Engineer: The target is an acyl carrier protein from Gammaproteobacteria: MSNVVRDFIVSLLEKKQAIPAVLDINDYRFMESGHIDSLAVMKFILQIEDKFDIEISDEDMLSQQFQTVGGLSAIVNEKIGLK
The starting binder is an antibody Fv: VH: QVQLVQSGAEVKKPGSSVKVSCKASGYTFTSYHMHWVRQAPGQGLEWIGYILPRTGYTEYNQNFKDKATITADESTNTAYMELSSLRSEDTAFYFCARLQGEDDYWGQGTTVTVSS VL: DIQLTQSPSSLSASVGDRVTMSCKSSQSLEGWDPGKYGLAWYQQKPGKAPKLLIYWADKLQSGVPSRFSGSGSGTDFTLTISSLQPEDIATYYCHQDLLLSTFGGGTKLEIK

Folding the sequences together gives this model.
């Protein structure tokens, strides 16, 4: 239940391409790895925003948390909690 | 080689349930969505839903969300689809499929026949 | 939900003919990469599982004859067979996986 956001994000990433074997999926860096590039990132975020009916700000996108699956999941969960 | 092997044909009475299995081999089971697709006699392909085995995350066609339950067992590399409250209209050929990326892999299909 | 509408529902042509069929989406299939559309074409022969022909709207799957091609953008897509062969008798489905997953209703191709 607390993992619904993370699980959706992982599902989106896997639709684009397979995530390599990692010890902890929460540590996966989807931009640094080349999984999502700067052109694709807005579409990725829009799908997350639409799924959970939230807004991810420019400040969020510049944060260190944004860089990992776990961190992005935490940002999204925080936004859901403020609604 | 990627292979998807489905369980055998089923004959069921209305109101009962059925669980079809799809055993995967030749690839990393947890990293790809497994789709379920049905085809009624003489009809087109109808997407039922998918699961990502890594997380158990599922999505369903709205027409099937009260009919189908999709699960996966990572320890046996097997996906399952359970159909409940069977009706004669559920008589169909059911496929599992990996449809992600530049390749497709399909199970051999499972016939489910619902009759009194 | 994204709906896919295929036309015509059935089609009859002679060996050697150029054949086209249409798939229209209820919304744009532009995916994560600009100009790349999440639309695939499948061929299904009676009693067989479907087989992928075209992915990303216009990319030919390995092992598929070059007489098959896909085109289109946005919401409008076309599958073309440049010179119909007897083994091309099948039903053709378009498919999208951008939002959930959807198959079109199919186009049944017959030889005169």
């Amino acid at each position: 239940m607390s993992n619904v956001v993370r699980d959706f994000i992982v599902s989106l990433l896997e639709k684009k391409q397979a995530i390599p074997a990692v010890l902890d999926i929460n540590d996966y860096r989807f931009m640094e790895s080349g999984h999502i590039d700067s052109l694709a990132v807005m579409k990725f975020i829009l799908q997350i925003e639409d799924k959970f009916d939230i807004e991810i700000s420019d400040e969020d996108m510049l944060s260190q948390q944004f860089q990992t699956v776990g961190g992005l999941s935490a940002i999204v969960n925080e936004k859901i909690g403020l609604k | 080689q990627v292979q998807l092997v489905q369980s055998g044909a089923e004959v069921k009475k209305p109101g009962s349930s059925v669980k079809v299995s799809c055993k995967a081999s030749g690839y990393t089971f947890t990293s790809y969505h497994m789709h379920w697709v049905r085809q009624a006699p003489g009809q087109g392909l109808e997407w039922i839903g998918y699961i990502l085995p890594r997380t158990g995350y599922t999505e369903y066609n709205q027409n099937f969300k009260d009919k189908a339950t999709i699960t996966a067992d990572e320890s046996t590399n097997t996906a399952y689809m359970e159909l409940s409250s069977l009706r004669s209209e559920d008589t169909a050929f059911y496929f599992c499929a990996r449809l992600q990326g530049e390749d497709d892999y399909w199970g051999q299909g499972t016939t489910v026949t619902v009759s009194s | 939900d994204i709906q896919l509408t295929q036309s015509p529902s059935s089609l009859s042509a002679s060996v050697g003919d150029r054949v086209t069929m249409s798939c229209k989406s209820s919304q744009s299939l532009e995916g994560w990469d600009p100009g790349k559309y999440g639309l695939a074409w499948y061929q299904q022969k009676p009693g067989k599982a479907p087989k992928l022909l075209i992915y990303w709207a216009d990319k030919l799957q390995s092992g598929v004859p070059s007489r098959f091609s896909g085109s289109g953008s946005g919401t409008d897509f076309t599958l073309t067979i440049s010179s119909l062969q007897p083994e091309d008798i099948a039903t053709y489905y378009c498919h999208q996986d951008l939002l959930l997953s959807t198959f079109g209703g199919g186009t049944k191709l017959e030889i005169k």
Where do they meet?

Analyst: Mainly along the target helix bearing D7, S11, E14 and K15, against VH H33 and CDR-H2. VH R54 and VH E59 form salt bridges with target E14 and K51, while VL W32 nestles among target L12, K16, I36, A40 and F44. Numbering is sequential along each chain, and residues without VH or VL are the target's. All structures and outcomes here come from computation, not experiment.

Engineer: What does Y to H at position 57, in VH CDR-H2, do?

Analyst: Predicted affinity is far lower. VH Y57 lies against D7, F8 and S11 and hydrogen-bonds to K51. Histidine keeps the packing but loses that bond, probably for lack of reach. VH Y50's hydrogen bond and VL D97's salt bridge to K15 also go.

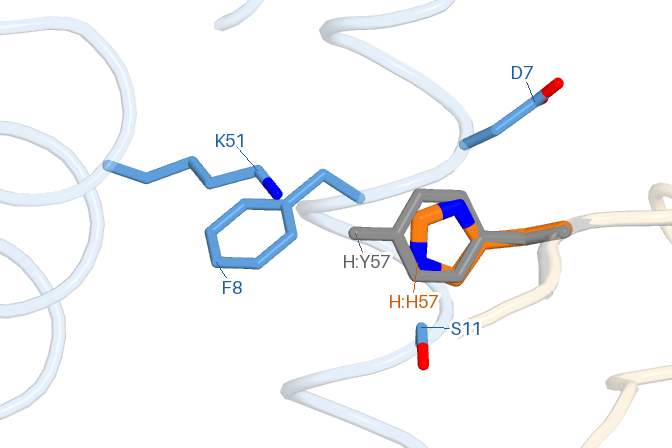
VH Y to H at position 57 beside target D7, F8, S11 and K51, with the old side chain gray, the new orange and the target blue. Here and below, any dashes link polar atoms that lie close in one sampled model; the text follows the consensus of the predictions, so the two can differ.

Engineer: And Y to I at position 57 of VH?

Analyst: It ranks far worse, with no reliable placement on the target. Isoleucine offers neither a flat ring for the helix nor a hydroxyl for K51, which may be why.

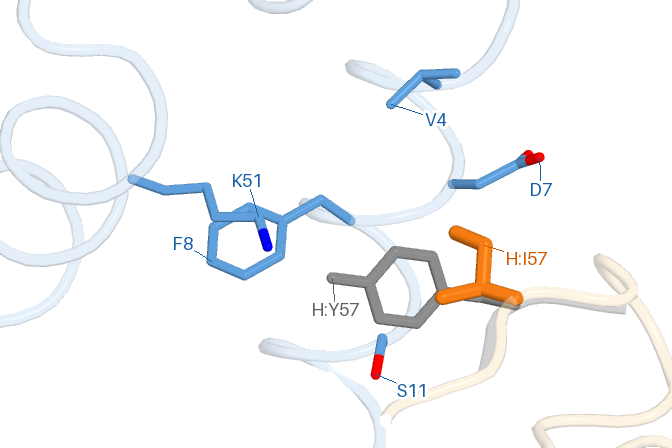
VH Y to I at position 57, overlaid on the earlier pose, near target D7, F8, S11 and K51.

Engineer: The next trial pairs Y to M at position 57 with S to D at position 31, in CDR-H1, both in VH.

Analyst: A large predicted loss, and the binding geometry is uncertain. VH S31 only grazes E14, A18 and I19, whereas methionine removes a well-engaged ring, but this trial cannot separate the two.

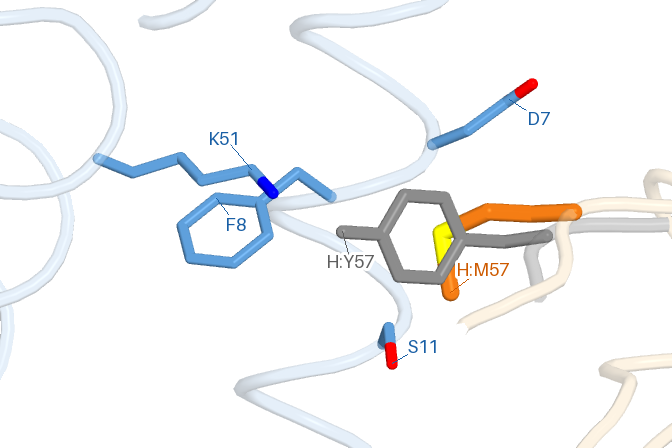
VH Y to M at position 57, overlaid on the earlier pose, near target D7, F8, S11 and K51.

Engineer: How about Y to V at position 57 of VH, with G to N at position 31, in VL CDR-L1?

Analyst: That is predicted to bind far worse, without a dependable pose. Valine is much shorter than tyrosine, and asparagine adds bulk where glycine brushes K43. Either could contribute.

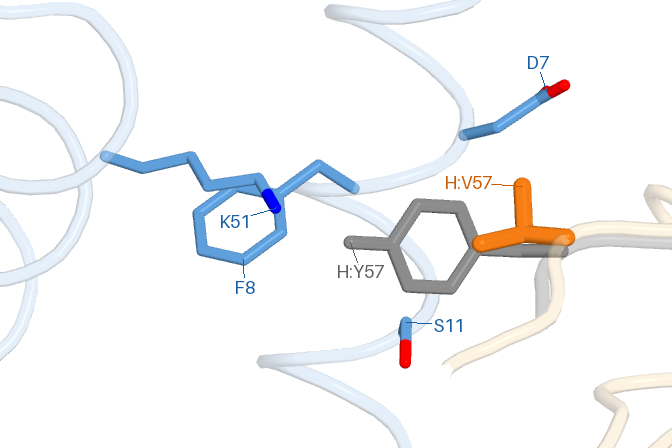
VH Y to V at position 57, overlaid on the earlier pose, near target D7, F8, S11 and K51.

Engineer: Take L to R at position 52, in VH CDR-H2, with D to G at position 97, in VL CDR-L3.

Analyst: The pair ranks far worse, and its position on the target is unresolved. VH L52 covers V10, S11 and E14, and VL D97 holds K15 by a salt bridge and a backbone hydrogen bond. Giving up both a hydrophobic contact and a charge pair plausibly costs too much.

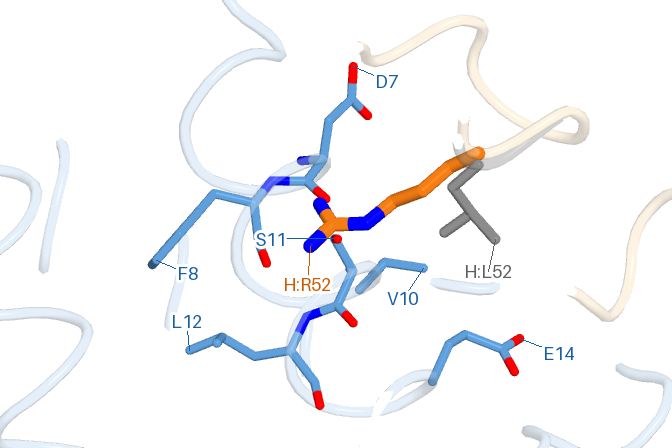
VH L to R at position 52, overlaid on the earlier pose, near target V10, S11 and E14.

Engineer: What about Y to F at position 50, in VH CDR-H2?

Analyst: Predicted affinity is higher, so this becomes the incumbent, the design later trials build on and are compared with. The tyrosine packs against K15 and hydrogen-bonds to it, while phenylalanine merely skims S11. VL D97's salt bridge to K15 disappears too, so the contacts do not explain the gain.

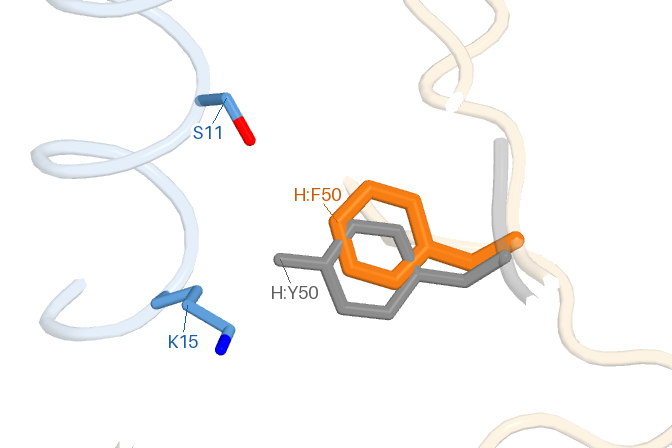
VH Y to F at position 50, with target S11 and K15.

Engineer: In VL CDR-L3, what of L to Y at position 99 with S to D at position 101?

Analyst: A predicted gain, and both are carried forward. The leucine's faint contact with K15 goes, and the tyrosine finds no steady partner. Aspartate just reaches K15, which serine does not, though VL L100 loses its backbone bond to that lysine. Charge attraction may help, but neither replacement is tested alone.

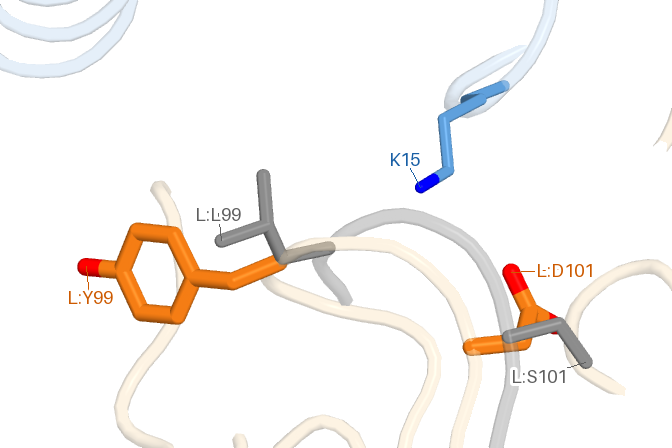
VL L to Y at position 99 and S to D at position 101, with target K15.

Engineer: Then D to N at position 101 of VL?

Analyst: It ranks far worse, with no trustworthy pose. Asparagine is about aspartate's size but neutral, which suggests that negative charge near K15 matters despite the light contact.

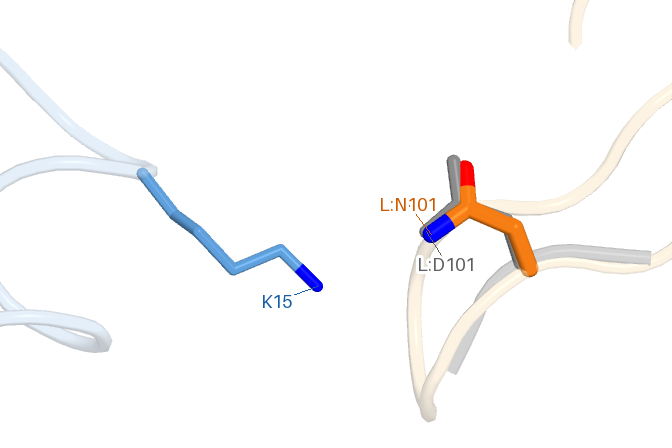
VL D to N at position 101, overlaid on the earlier pose, near target K15.

Engineer: And L to Y at position 98, also in VL CDR-L3?

Analyst: Predicted affinity is lower. Both side chains only graze K15 and Q47, and VL E30 even gains a backbone hydrogen bond to K43. The contacts leave this loss unexplained.

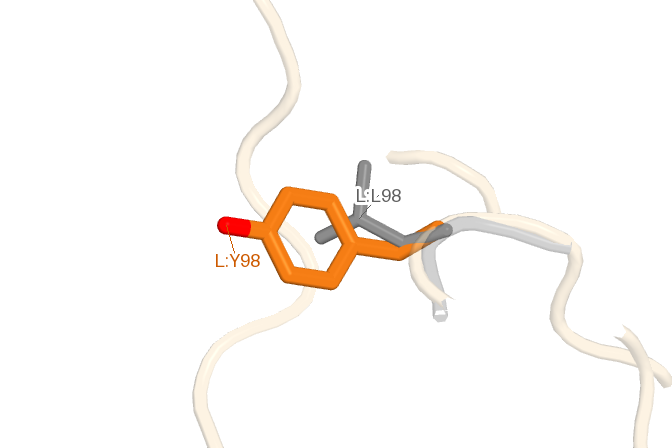
VL L to Y at position 98.

Engineer: What happens with T to S at position 55, in VH CDR-H2, plus G to A at position 31 of VL?

Analyst: The design is predicted to bind far worse, and its pose is uncertain. Serine drops a methyl group where threonine rests on D7 and V10. Alanine adds one where glycine's backbone now hydrogen-bonds to K43, perhaps restricting the loop. Their shares are unknown.

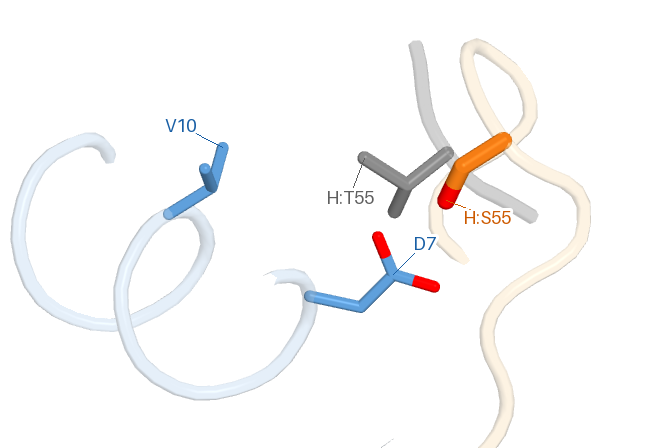
VH T to S at position 55, with target D7 and V10.

Engineer: Suppose T to S at position 55 comes with L to F at position 52, both in VH.

Analyst: A large predicted loss, with no convincing placement. These neighbours share V10, so enlarging one while trimming the other may spoil their joint fit on the helix.

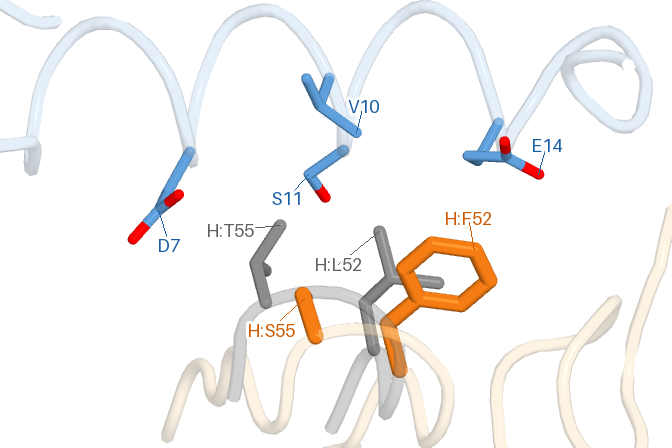
VH L to F at position 52 and T to S at position 55, with target D7, V10, S11 and E14.

Engineer: In VH CDR-H3, how do Q to F at position 100 and G to N at position 101 fare?

Analyst: They rank better and join the incumbent. Glutamine's hydrogen bonds to the backbone of E14 and K15 give way to a ring lying on K15, K16 and Q17, whose carbon stems can offer a nonpolar surface. Asparagine bonds to the K16 backbone, where glycine has no steady contact. The credit belongs to the pair.

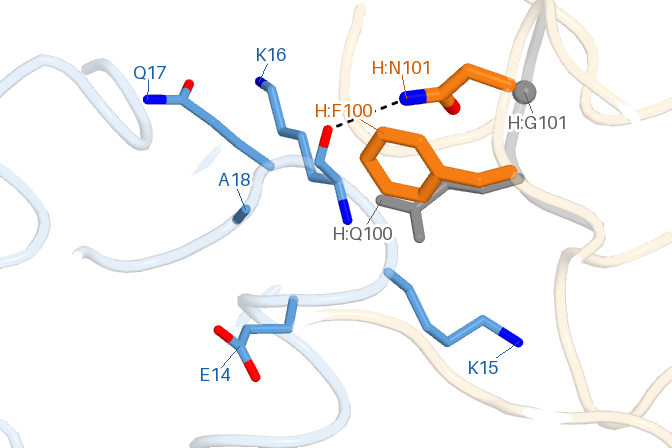
VH Q to F at position 100 and G to N at position 101, with target E14 through A18.

Engineer: What about H to W at position 33, in VH CDR-H1, with Y to N at position 99 of VL?

Analyst: Predicted affinity is far lower, and no reliable pose emerges. VH H33 hydrogen-bonds to S11 and fits against S11, E14 and K15, where tryptophan may be too bulky. VL Y99 only brushes Q47 here, but its replacement could also matter.

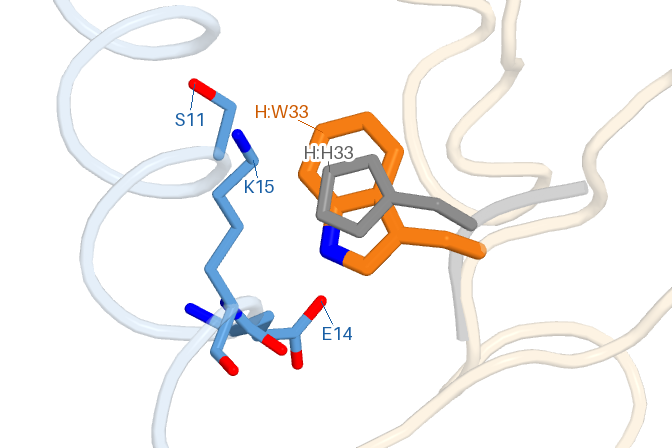
VH H to W at position 33, with target S11, E14 and K15.

Engineer: And L to D at position 52 with T to R at position 55, in VH?

Analyst: That ranks far worse. Arginine keeps threonine's packing on D7 and V10 and adds a salt bridge to E14, and VL L98 gains a backbone bond to Q47. But aspartate trades leucine's packing for a negative charge beside E14, and VH H33 loses its S11 bond and its packing on E14 and K15. Those losses seem to outweigh the additions.

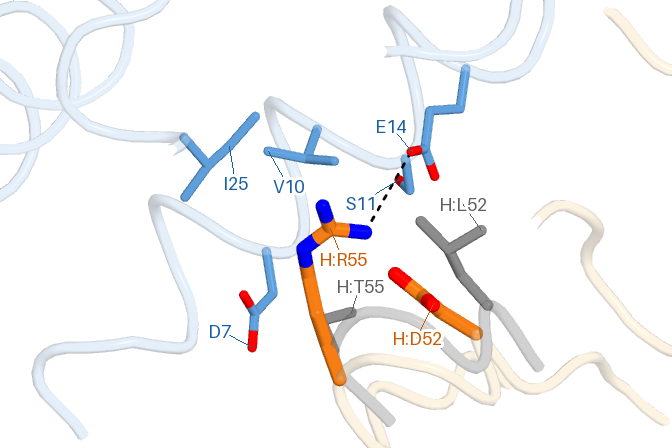
VH L to D at position 52 and T to R at position 55, with target D7, V10, S11 and E14.

Engineer: How does L to D at position 98 of VL do?

Analyst: It is predicted to bind better and becomes the incumbent. Leucine hardly reaches Q47, whereas aspartate forms a salt bridge with K43, which neutral tyrosine cannot. VL E30 exchanges its own K43 salt bridge for a backbone bond, and hydrogen bonds from VL G31 to K43 and VL W32 to Q47 go. Meanwhile VL Y99 bonds to S11 and VH Y57 regains K51, so the gain may reflect a wider resettling.

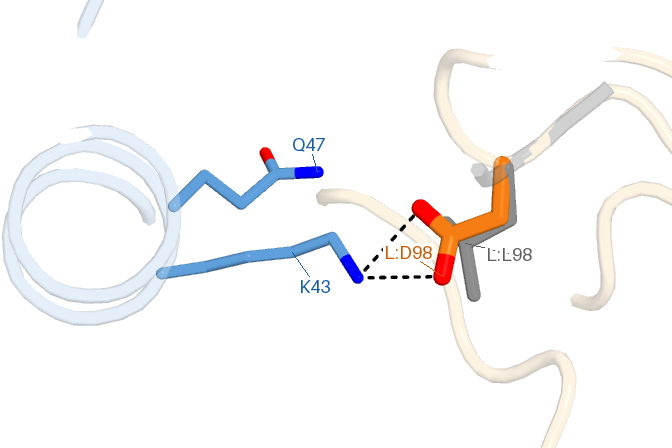
VL L to D at position 98, with target K43 and Q47.

Engineer: What of H to F at position 33 with F to Y at position 50, in VH?

Analyst: A large predicted loss. Phenylalanine keeps histidine's packing but cannot hydrogen-bond to S11, and the restored tyrosine only skims K15, which VH F50 now packs against. The links from VH Y57 to K51 and VL D98 to K43 vanish, although VL W32 gains contacts with L13 and Q47. Both replacements may contribute.

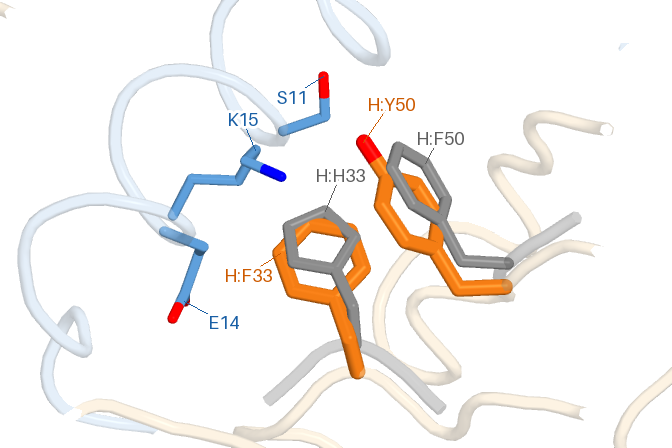
VH H to F at position 33 and F to Y at position 50, with target S11, E14 and K15.

Engineer: And Y to V at position 57 of VH with G to D at position 31 of VL?

Analyst: Predicted affinity is far lower. Valine scarcely reaches D7 and S11 and loses F8 and K51. Aspartate, replacing a lightly engaged glycine, gains a salt bridge to K16 and a backbone bond to K43, while VL E30 takes over the K43 salt bridge from VL D98. The earlier trials make the missing tyrosine the likelier cause.

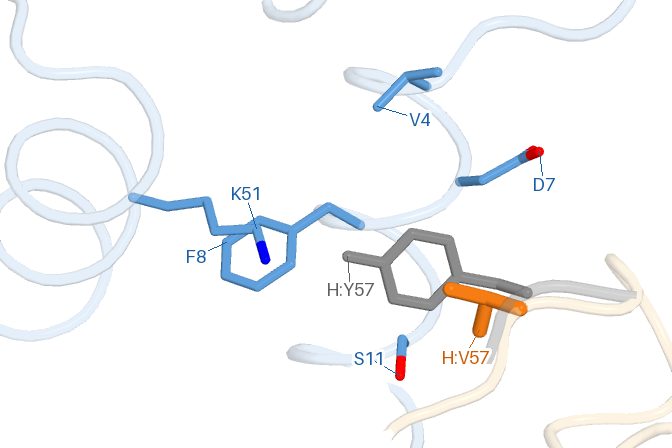
VH Y to V at position 57, with target D7, F8, S11 and K51.

Engineer: What does S to D at position 31 of VH do alone?

Analyst: It ranks about the same, so the incumbent stays. Serine's glancing contacts become packing on A18 and a like charge near E14, which may cancel out. That points to methionine in the earlier pairing, though the background differs.

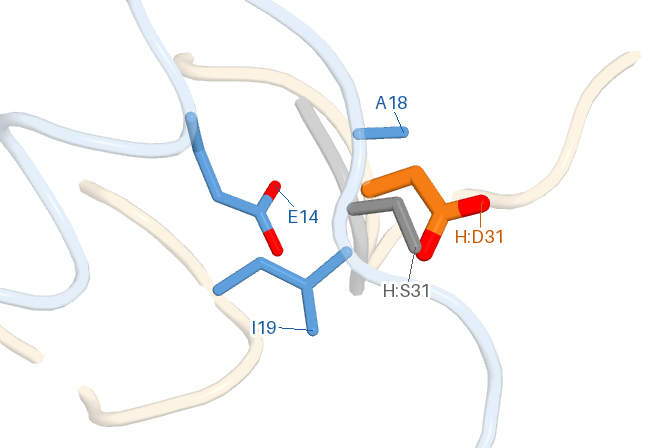
VH S to D at position 31, with target E14, A18 and I19.

Engineer: Where does that leave the design?

Analyst: The best overall carries VH F50, F100 and N101 with VL D98, Y99 and D101. It ranks far better than the start, with a confidently predicted interface: VH: QVQLVQSGAEVKKPGSSVKVSCKASGYTFTSYHMHWVRQAPGQGLEWIGFILPRTGYTEYNQNFKDKATITADESTNTAYMELSSLRSEDTAFYFCARLFNEDDYWGQGTTVTVSS VL: DIQLTQSPSSLSASVGDRVTMSCKSSQSLEGWDPGKYGLAWYQQKPGKAPKLLIYWADKLQSGVPSRFSGSGSGTDFTLTISSLQPEDIATYYCHQDDYLDTFGGGTKLEIK

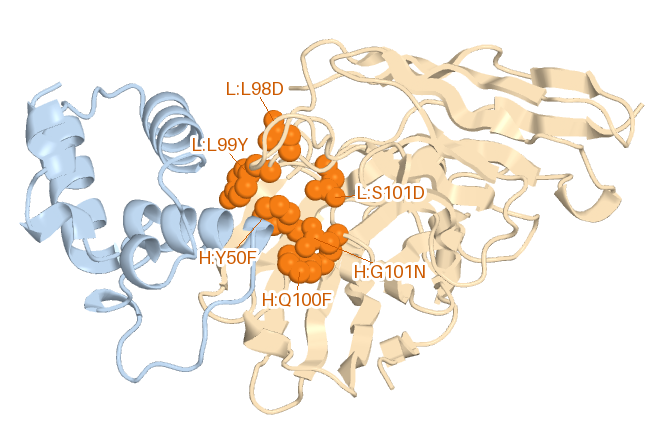
The final complex, with the target pale blue, the binder pale orange and side chains differing from the start as orange spheres.

Engineer: What does this target want from a binder?

Analyst: The predictions favor rings along its helix and acids facing its lysines. VH Y57 spans D7, F8 and S11 and reaches K51, VH H33 supplies a compact hydrogen-bonding ring at S11, and VH L52 and T55 cover V10. Around K15, they favor phenylalanine at VH 50 and, paired with VH N101, at VH 100. In the final model VL Y99 also packs on F8, S11, L12 and K15, while VL D101 and VL D98 form salt bridges with K15 and K43. VL W32, VH R54 and VH E59 keep their main contacts but are never varied.

The predictions disfavor shrinking VH Y57, neutralizing VL D101 and placing tyrosine at VL 98. Replacements at VH 33, 52 and 55 and VL 31 also accompany large predicted losses, though only in pairs. An added salt bridge does not appear to make up for lost packing on the helix.